User: One lysine on a helix of my target, the ligand-binding domain of an AsnC/Lrp transcription regulator from the Terrabacteria group, is ringed by loops from both chains of an antibody Fv. How does it fit into the site?

Target: MRATSRGPDSSPPNSLAMAEAAYLLIALDRSTPMAVAREVRKVPGVVDAHVTMGDFDVIALVEHVETKGFPTVAAAVQRIEGVSKVVTCVVVNP

Starting Fv: VH: EVQLVESGGDLVKPGGSLKLSCAASGFTISNYWMSWVRQTPDKRLEWVATILRGGGDTYYPDTVKGRFTISRDNAKNTLYLQMSSLKSEDTAMYYCTRADNSPESSGLAFDYWGQGTSVTVSS VL: NIMMTQSPSSLAVSAGEKVTMNCKSSQSIPPDDILFNGLAWYQQKPGQSPKLLIYWISNRASGVPDRFTGSGSGTDFTLTISSVQTEDLAVYYCHQYDRDLDNTFGGGTKLEIK

Structure prediction before any mutation:
């Protein structure tokens, strides 16, 4: 596709798309949540990660990642020892 | 425009302490991985500290671990390196660096470097 | 810990010539772990700070001319300048980082223009 933006550059729509965010909901099967949270914070794209109580043991915020990049971040988190499940929740409110 | 400006380099005696500063402009330092890299007189580059974004986890090579502390002040948009128990082998130009740790960008490569501040440890 | 060896330590060429310099690592870069295990090249001109040239082995940083090409795999990496210009006089450093956040630089290759 060769489509380009015409007229005045519409920075807000492009800026919003380039500044997409997601939450990763992370379940563990056998590791300590604190150690896993530290490893999650080393993953490129992750802003921060916290141990939580509930159905998930760690929740991470991912920012400044285009929508196509979220599977890459989630896959890197999934490869951390002790992680059993990663659910990606993409933020949709501009 | 992204700029990094280091300051605080000085001549100090072995065993002394020194605190370096790096004033950042054009971006918010807490959104990036920030590092210190030094260049010794023989022109070799050596990484000395990294602070992650968000919660601010820190990492150091064994050569400086326990002697150097990287920190930041987000309100001042400023990165610091507290150095203690200085040795002659710590003599170097100290650079402040940034990494954009996004999977779509330059990854963990250091995409911006300051001009450096000179530290000399000598009797 | 990653050990990096750069070669040659220095070379001198005439403007317009092709140059190749090499970086060898003690630790392989796995093809499927690129987010953590990457290799970069920096250019440091006399009296200046290093400047990012290449990231992730072969990607040019913004504003870097296309005469600069990074390549390689495993433990062996190459920076090539297809037609050297006088402004390319510099020391070139390779840099590898890994999942443990270890960062290692090669010893540098000094490029001089005859």
């Amino acid at each position: 596709m060769r489509a380009t933006s015409r007229g005045p550059d519409s920075s807000p729509p492009n800026s919003l798309a380039m500044a997409e965010a997601a939450y990763l909901l992370i379940a563990l099967d056998r590791s300590t949540p604190m150690a896993v949270a530290r490893e999650v914070r080393k993953v490129p794209g992750v802003v921060d990660a916290h141990v939580t109580m509930g159905d998930f043991d760690v929740i991470a915020l991912v920012e400044h990642v285009e929508t196509k990049g979220f599977p890459t971040v989630a896959a890197a988190v999934q490869r951390i020892e002790g992680v059993s499940k990663v659910v990606t929740c993409v933020v949709v409110n501009p | 425009e992204v700029q990094l400006v280091e300051s605080g380099g000085d001549l100090v005696k072995p065993g002394g302490s020194l605190k370096l500063s790096c004033a950042a402009s054009g971006f918010t330092i807490s959104n990036y991985w920030m590092s210190w890299v030094r260049q010794t007189p023989d022109k070799r580059l050596e990484w000395v500290a990294t602070i992650l974004r968000g919660g601010g986890d820190t990492y150091y090579p064994d050569t400086v671990k326990g002697r150097f502390t990287i920190s930041r002040d987000n309100a001042k948009n400023t990165l610091y390196l507290q150095m203690s128990s200085l040795k002659s082998e710590d003599t170097a130009m100290y650079y402040c660096t940034r990494a954009d740790n996004s999977p779509e960008s330059s990854g963990l490569a250091f995409d911006y470097w300051g001009q450096g501040t000179s530290v000399t440890v000598s009797s | 810990n990653i050990m990096m060896t750069q070669s040659p330590s220095s070379l001198a060429v005439s403007a317009g010539e092709k140059v190749t310099m090499n970086c060898k690592s003690s630790q392989s870069i796995p093809p499927d772990d690129i987010l953590f295990n990457g290799l970069a090249w920096y250019q440091q001109k006399p009296g200046q700070s290093p400047k990012l040239l290449i990231y992730w082995i072969s990607n040019r940083a913004s504003g870097v001319p296309d005469r600069f090409t990074g390549s390689g795999s495993g433990t062996d990496f190459t920076l090539t300048i297809s037609s050297v210009q006088t402004e390319d006089l510099a020391v070139y450093y390779c840099h590898q980082y890994d999942r443990d956040l270890d960062n290692t630089f090669g010893g540098g290759t000094k490029l001089e223009i005859k």

Advisor: That is K42, numbering sequentially along each chain. VH W33, L52 and Y59 and VL F36 and L101 pack around it, between target R41 and the P44 loop. All structures here are models, and the binding outcomes are predicted from them, not measured.

User: What does VH D57G do?

Advisor: Predicted affinity is lower. In CDR-H2, D57 lies against target R41 and forms a salt bridge with it. Glycine can do neither, and the variant has no reliable pose.

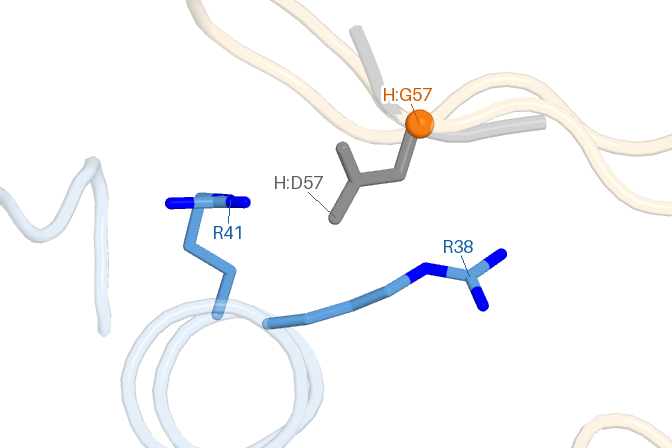
VH D57G on the earlier pose near target R38 and R41, with the old residue gray, the new one orange and the target blue. Dashes in these pictures mark polar contacts in a single prediction; a bond that most other predictions lack is treated as absent in the text.

User: And VL L35I?

Advisor: It is a poorer predicted binder. L35 in CDR-L1 rests on target P44 and T72. Isoleucine branches closer to the backbone and may fit that patch less well, though its placement is uncertain.

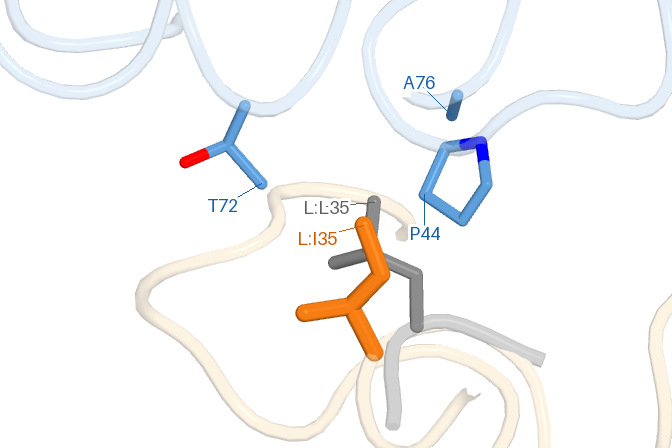
VL L35I beside target P44, T72 and A76.

User: How about VH D57H?

Advisor: This substitution is expected to reduce affinity, and the complex is not modeled with confidence. Histidine is polar but lacks the negative charge that pairs with target R41.

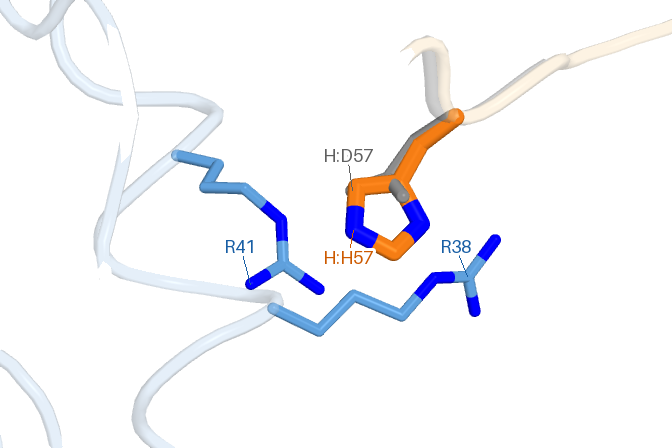
VH D57H on the earlier pose, near target R38 and R41.

User: What happens with VL L101R?

Advisor: Predicted affinity is lower. L101 in CDR-L3 packs against target K42, so arginine would put one positive charge beside another. Without a dependable pose, repulsion is only a guess.

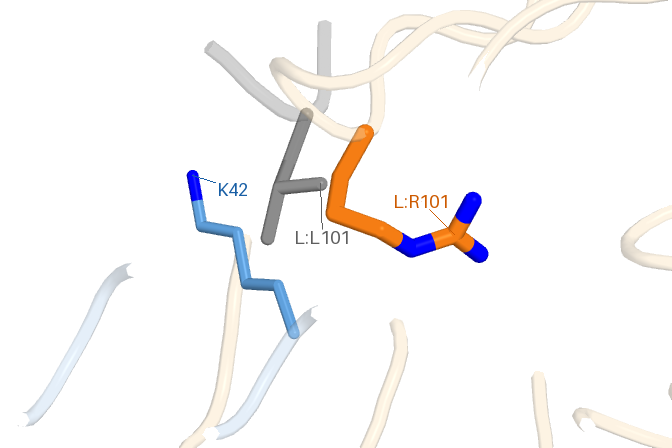
VL L101R next to target K42.

User: And VL L101Y?

Advisor: It too is a poorer predicted binder, with no settled pose. Tyrosine is uncharged, so the shared problem may be fitting a larger side chain into the crowded space around target K42.

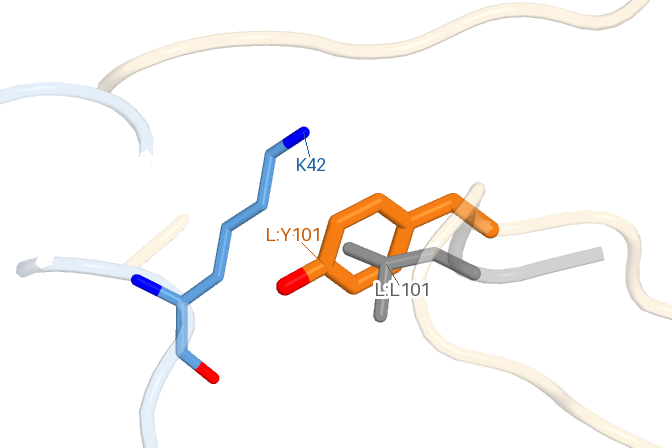
VL L101Y next to target K42.

User: What about VL R99D?

Advisor: It is expected to reduce affinity, and the binding arrangement becomes unclear. R99 in CDR-L3 hydrogen-bonds to target K42 through its backbone, which aspartate could also do, so the contacts don't explain this result.

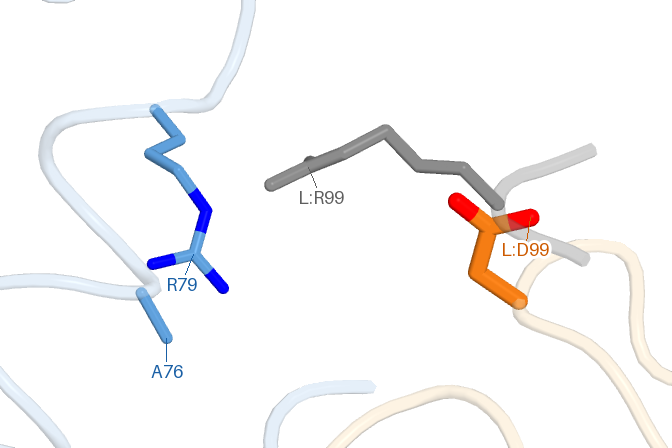
VL R99D near target A76 and R79.

User: How does VH D57L fare?

Advisor: Predicted affinity is lower, again without a trustworthy pose. Leucine is close to aspartate in shape but uncharged. Together with glycine and histidine, it suggests that the salt bridge to target R41 matters. The starting Fv remains the best design so far.

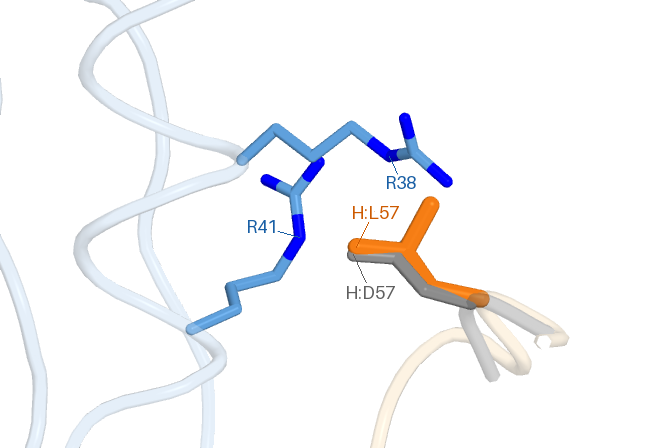
VH D57L on the earlier pose, near target R38 and R41.

User: What does VL P30D do?

Advisor: This variant is a better predicted binder and becomes the best design so far. P30 in CDR-L1 has no lasting target contact, whereas aspartate forms a salt bridge with R79 on a target helix. VH R53 also gains a salt bridge to target E63, and VH E104 a hydrogen bond to the target V65 backbone, so the benefit may extend beyond the new charge pair.

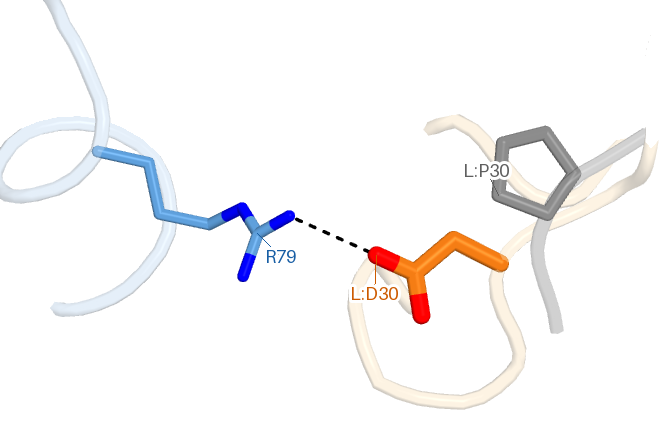
VL P30D with target R79.

User: What if VH P103I is added?

Advisor: Predicted affinity is far lower, so proline stays. P103 in CDR-H3 nestles against target P44, G45, V65 and K68, while the isoleucine variant has no convincing pose. In this background, the loop may depend on proline's rigidity.

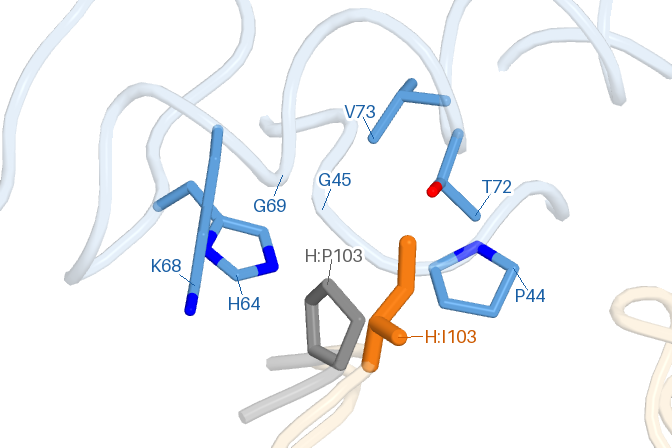
VH P103I among target residues including P44, G45, H64 and K68.

User: And VH G55Q+S105G?

Advisor: The pair is expected to enhance affinity and joins VL P30D in the best design so far. G55 in CDR-H2 offers only a backbone hydrogen bond to target D48. Glutamine keeps it, packs against R41 and D48, and uses its amide to hydrogen-bond with D48 and the A49 backbone on the target strand.

VH position 105 in CDR-H3 has no stable contact either way, though glycine may loosen the loop. The pose shifts, VH N101 gains packing on target P44, and VH E104 loses its bond to V65. Neither substitution can take the credit alone.

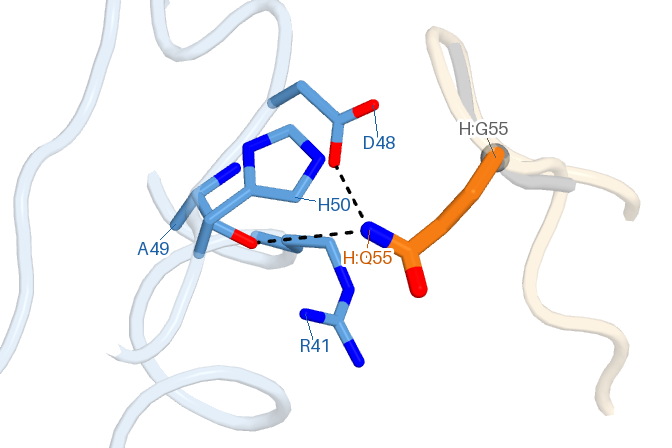
VH G55Q beside target R41, D48, A49 and H50.

User: What about VH Q55S from there?

Advisor: Predicted affinity is about the same, and Q55 is kept. Serine retains both backbone and side-chain hydrogen bonds to target D48 but gives up the packing and the bond to A49. The pose moves, and VH N101 gains a hydrogen bond to the target K42 backbone. Glutamine's extra reach appears dispensable.

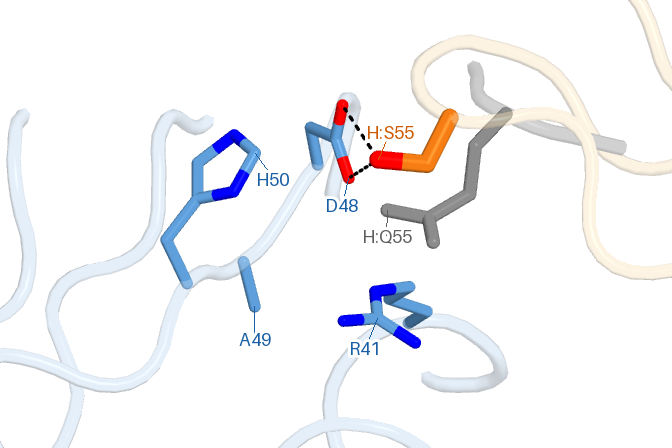
VH Q55S beside target R41, D48, A49 and H50.

User: What does VH P103I do in this background?

Advisor: Here it gives a better predicted binder, the new best design so far. Proline now touches target P44, V65 and V73; isoleucine packs on P44, H64 and V73, a largely nonpolar patch. The pose shifts, and VL I34 loses contact with target T72.

The same substitution is strongly unfavorable before VH G55Q+S105G. Perhaps the nearby glycine or the altered pose lets the loop accommodate isoleucine.

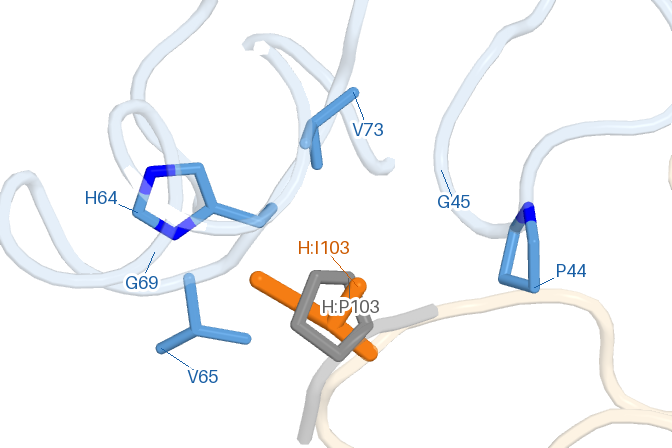
VH P103I among target residues including P44, H64, V65 and V73.

User: How about VH D57T+S102M?

Advisor: Predicted affinity is much lower. Threonine trades the salt bridge to target R41 for a hydrogen bond and packing on R38 and R41. S102 in CDR-H3 only grazes target P44 and G45, while methionine contacts P13 instead.

As the pose shifts, VH Y59 gains a hydrogen bond to the target R38 backbone, but VH Q55 leaves R41 and VH E104 leaves H64. Losing the charge fits the other D57 variants, although methionine may share the blame.

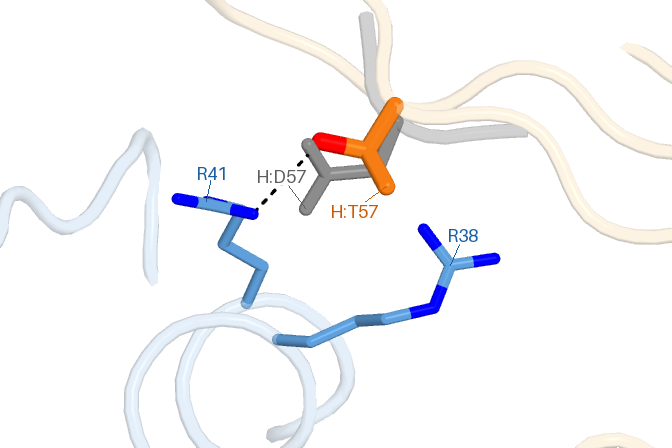
VH D57T near target R38 and R41, with the earlier binder laid onto the new pose.

User: And VH L52T+E104D?

Advisor: Predicted affinity is essentially unchanged, so neither is carried forward. In CDR-H2, threonine loses leucine's packing on target R41 and K42. In CDR-H3, E104 hydrogen-bonds to target H64 and packs on H64 and V65, which the shorter aspartate hardly reaches. The pose shifts and VL F36 leaves target A76, but VH D57 gains a salt bridge to R38 that may offset the losses.

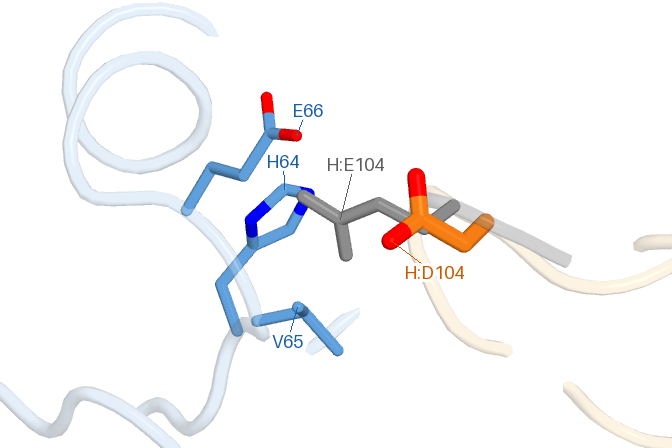
VH E104D near target H64, V65 and E66.

User: What does VL L35N do?

Advisor: It is expected to reduce affinity, so leucine stays. L35 packs on target P44, whereas polar asparagine holds no steady contact. The pose moves, separating VL F36 from target V43 and breaking a salt bridge between VL D33 and target R79, although VL R99 also escapes that arginine's like charge. As with isoleucine, leucine's particular fit seems hard to replace.

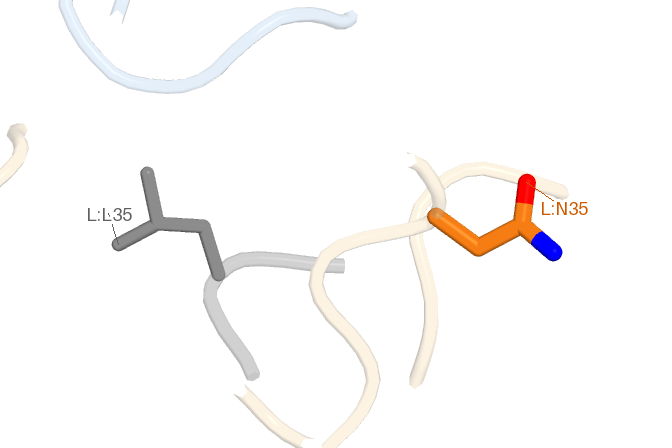
VL L35N, with the earlier binder laid onto the new pose and no target residue close enough to draw.

User: Which design is best overall?

Advisor: The one with VH G55Q+P103I+S105G and VL P30D. It is a far better predicted binder than the start, with a moderately confident interface.

Final Fv: VH: EVQLVESGGDLVKPGGSLKLSCAASGFTISNYWMSWVRQTPDKRLEWVATILRGQGDTYYPDTVKGRFTISRDNAKNTLYLQMSSLKSEDTAMYYCTRADNSIEGSGLAFDYWGQGTSVTVSS VL: NIMMTQSPSSLAVSAGEKVTMNCKSSQSIDPDDILFNGLAWYQQKPGQSPKLLIYWISNRASGVPDRFTGSGSGTDFTLTISSVQTEDLAVYYCHQYDRDLDNTFGGGTKLEIK

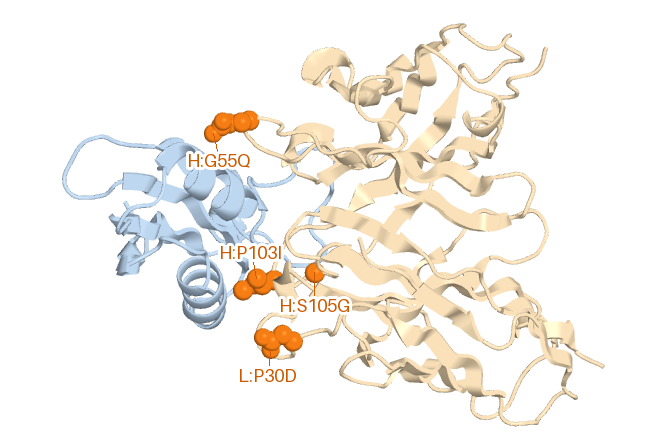
The final complex, with the target pale blue, the binder pale orange and the changed side chains as orange spheres.

User: What does this target want from a binder?

Advisor: The predictions favor acidic side chains facing its arginines: VH D57 at R41, and CDR-L1 aspartates near R79, where VL D33 rather than D30 makes the final salt bridge. They favor a hydrogen-bonding glutamine or serine at VH 55 for target D48, and nonpolar packing from VL L35 at P44 and VL L101 at K42. Isoleucine at VH 103 suits the patch around target P44 and V73, but only with VH G55Q+S105G present.

They argue against removing the charge at VH 57, enlarging VL L101, putting isoleucine or asparagine at VL 35, or making VL 99 an aspartate.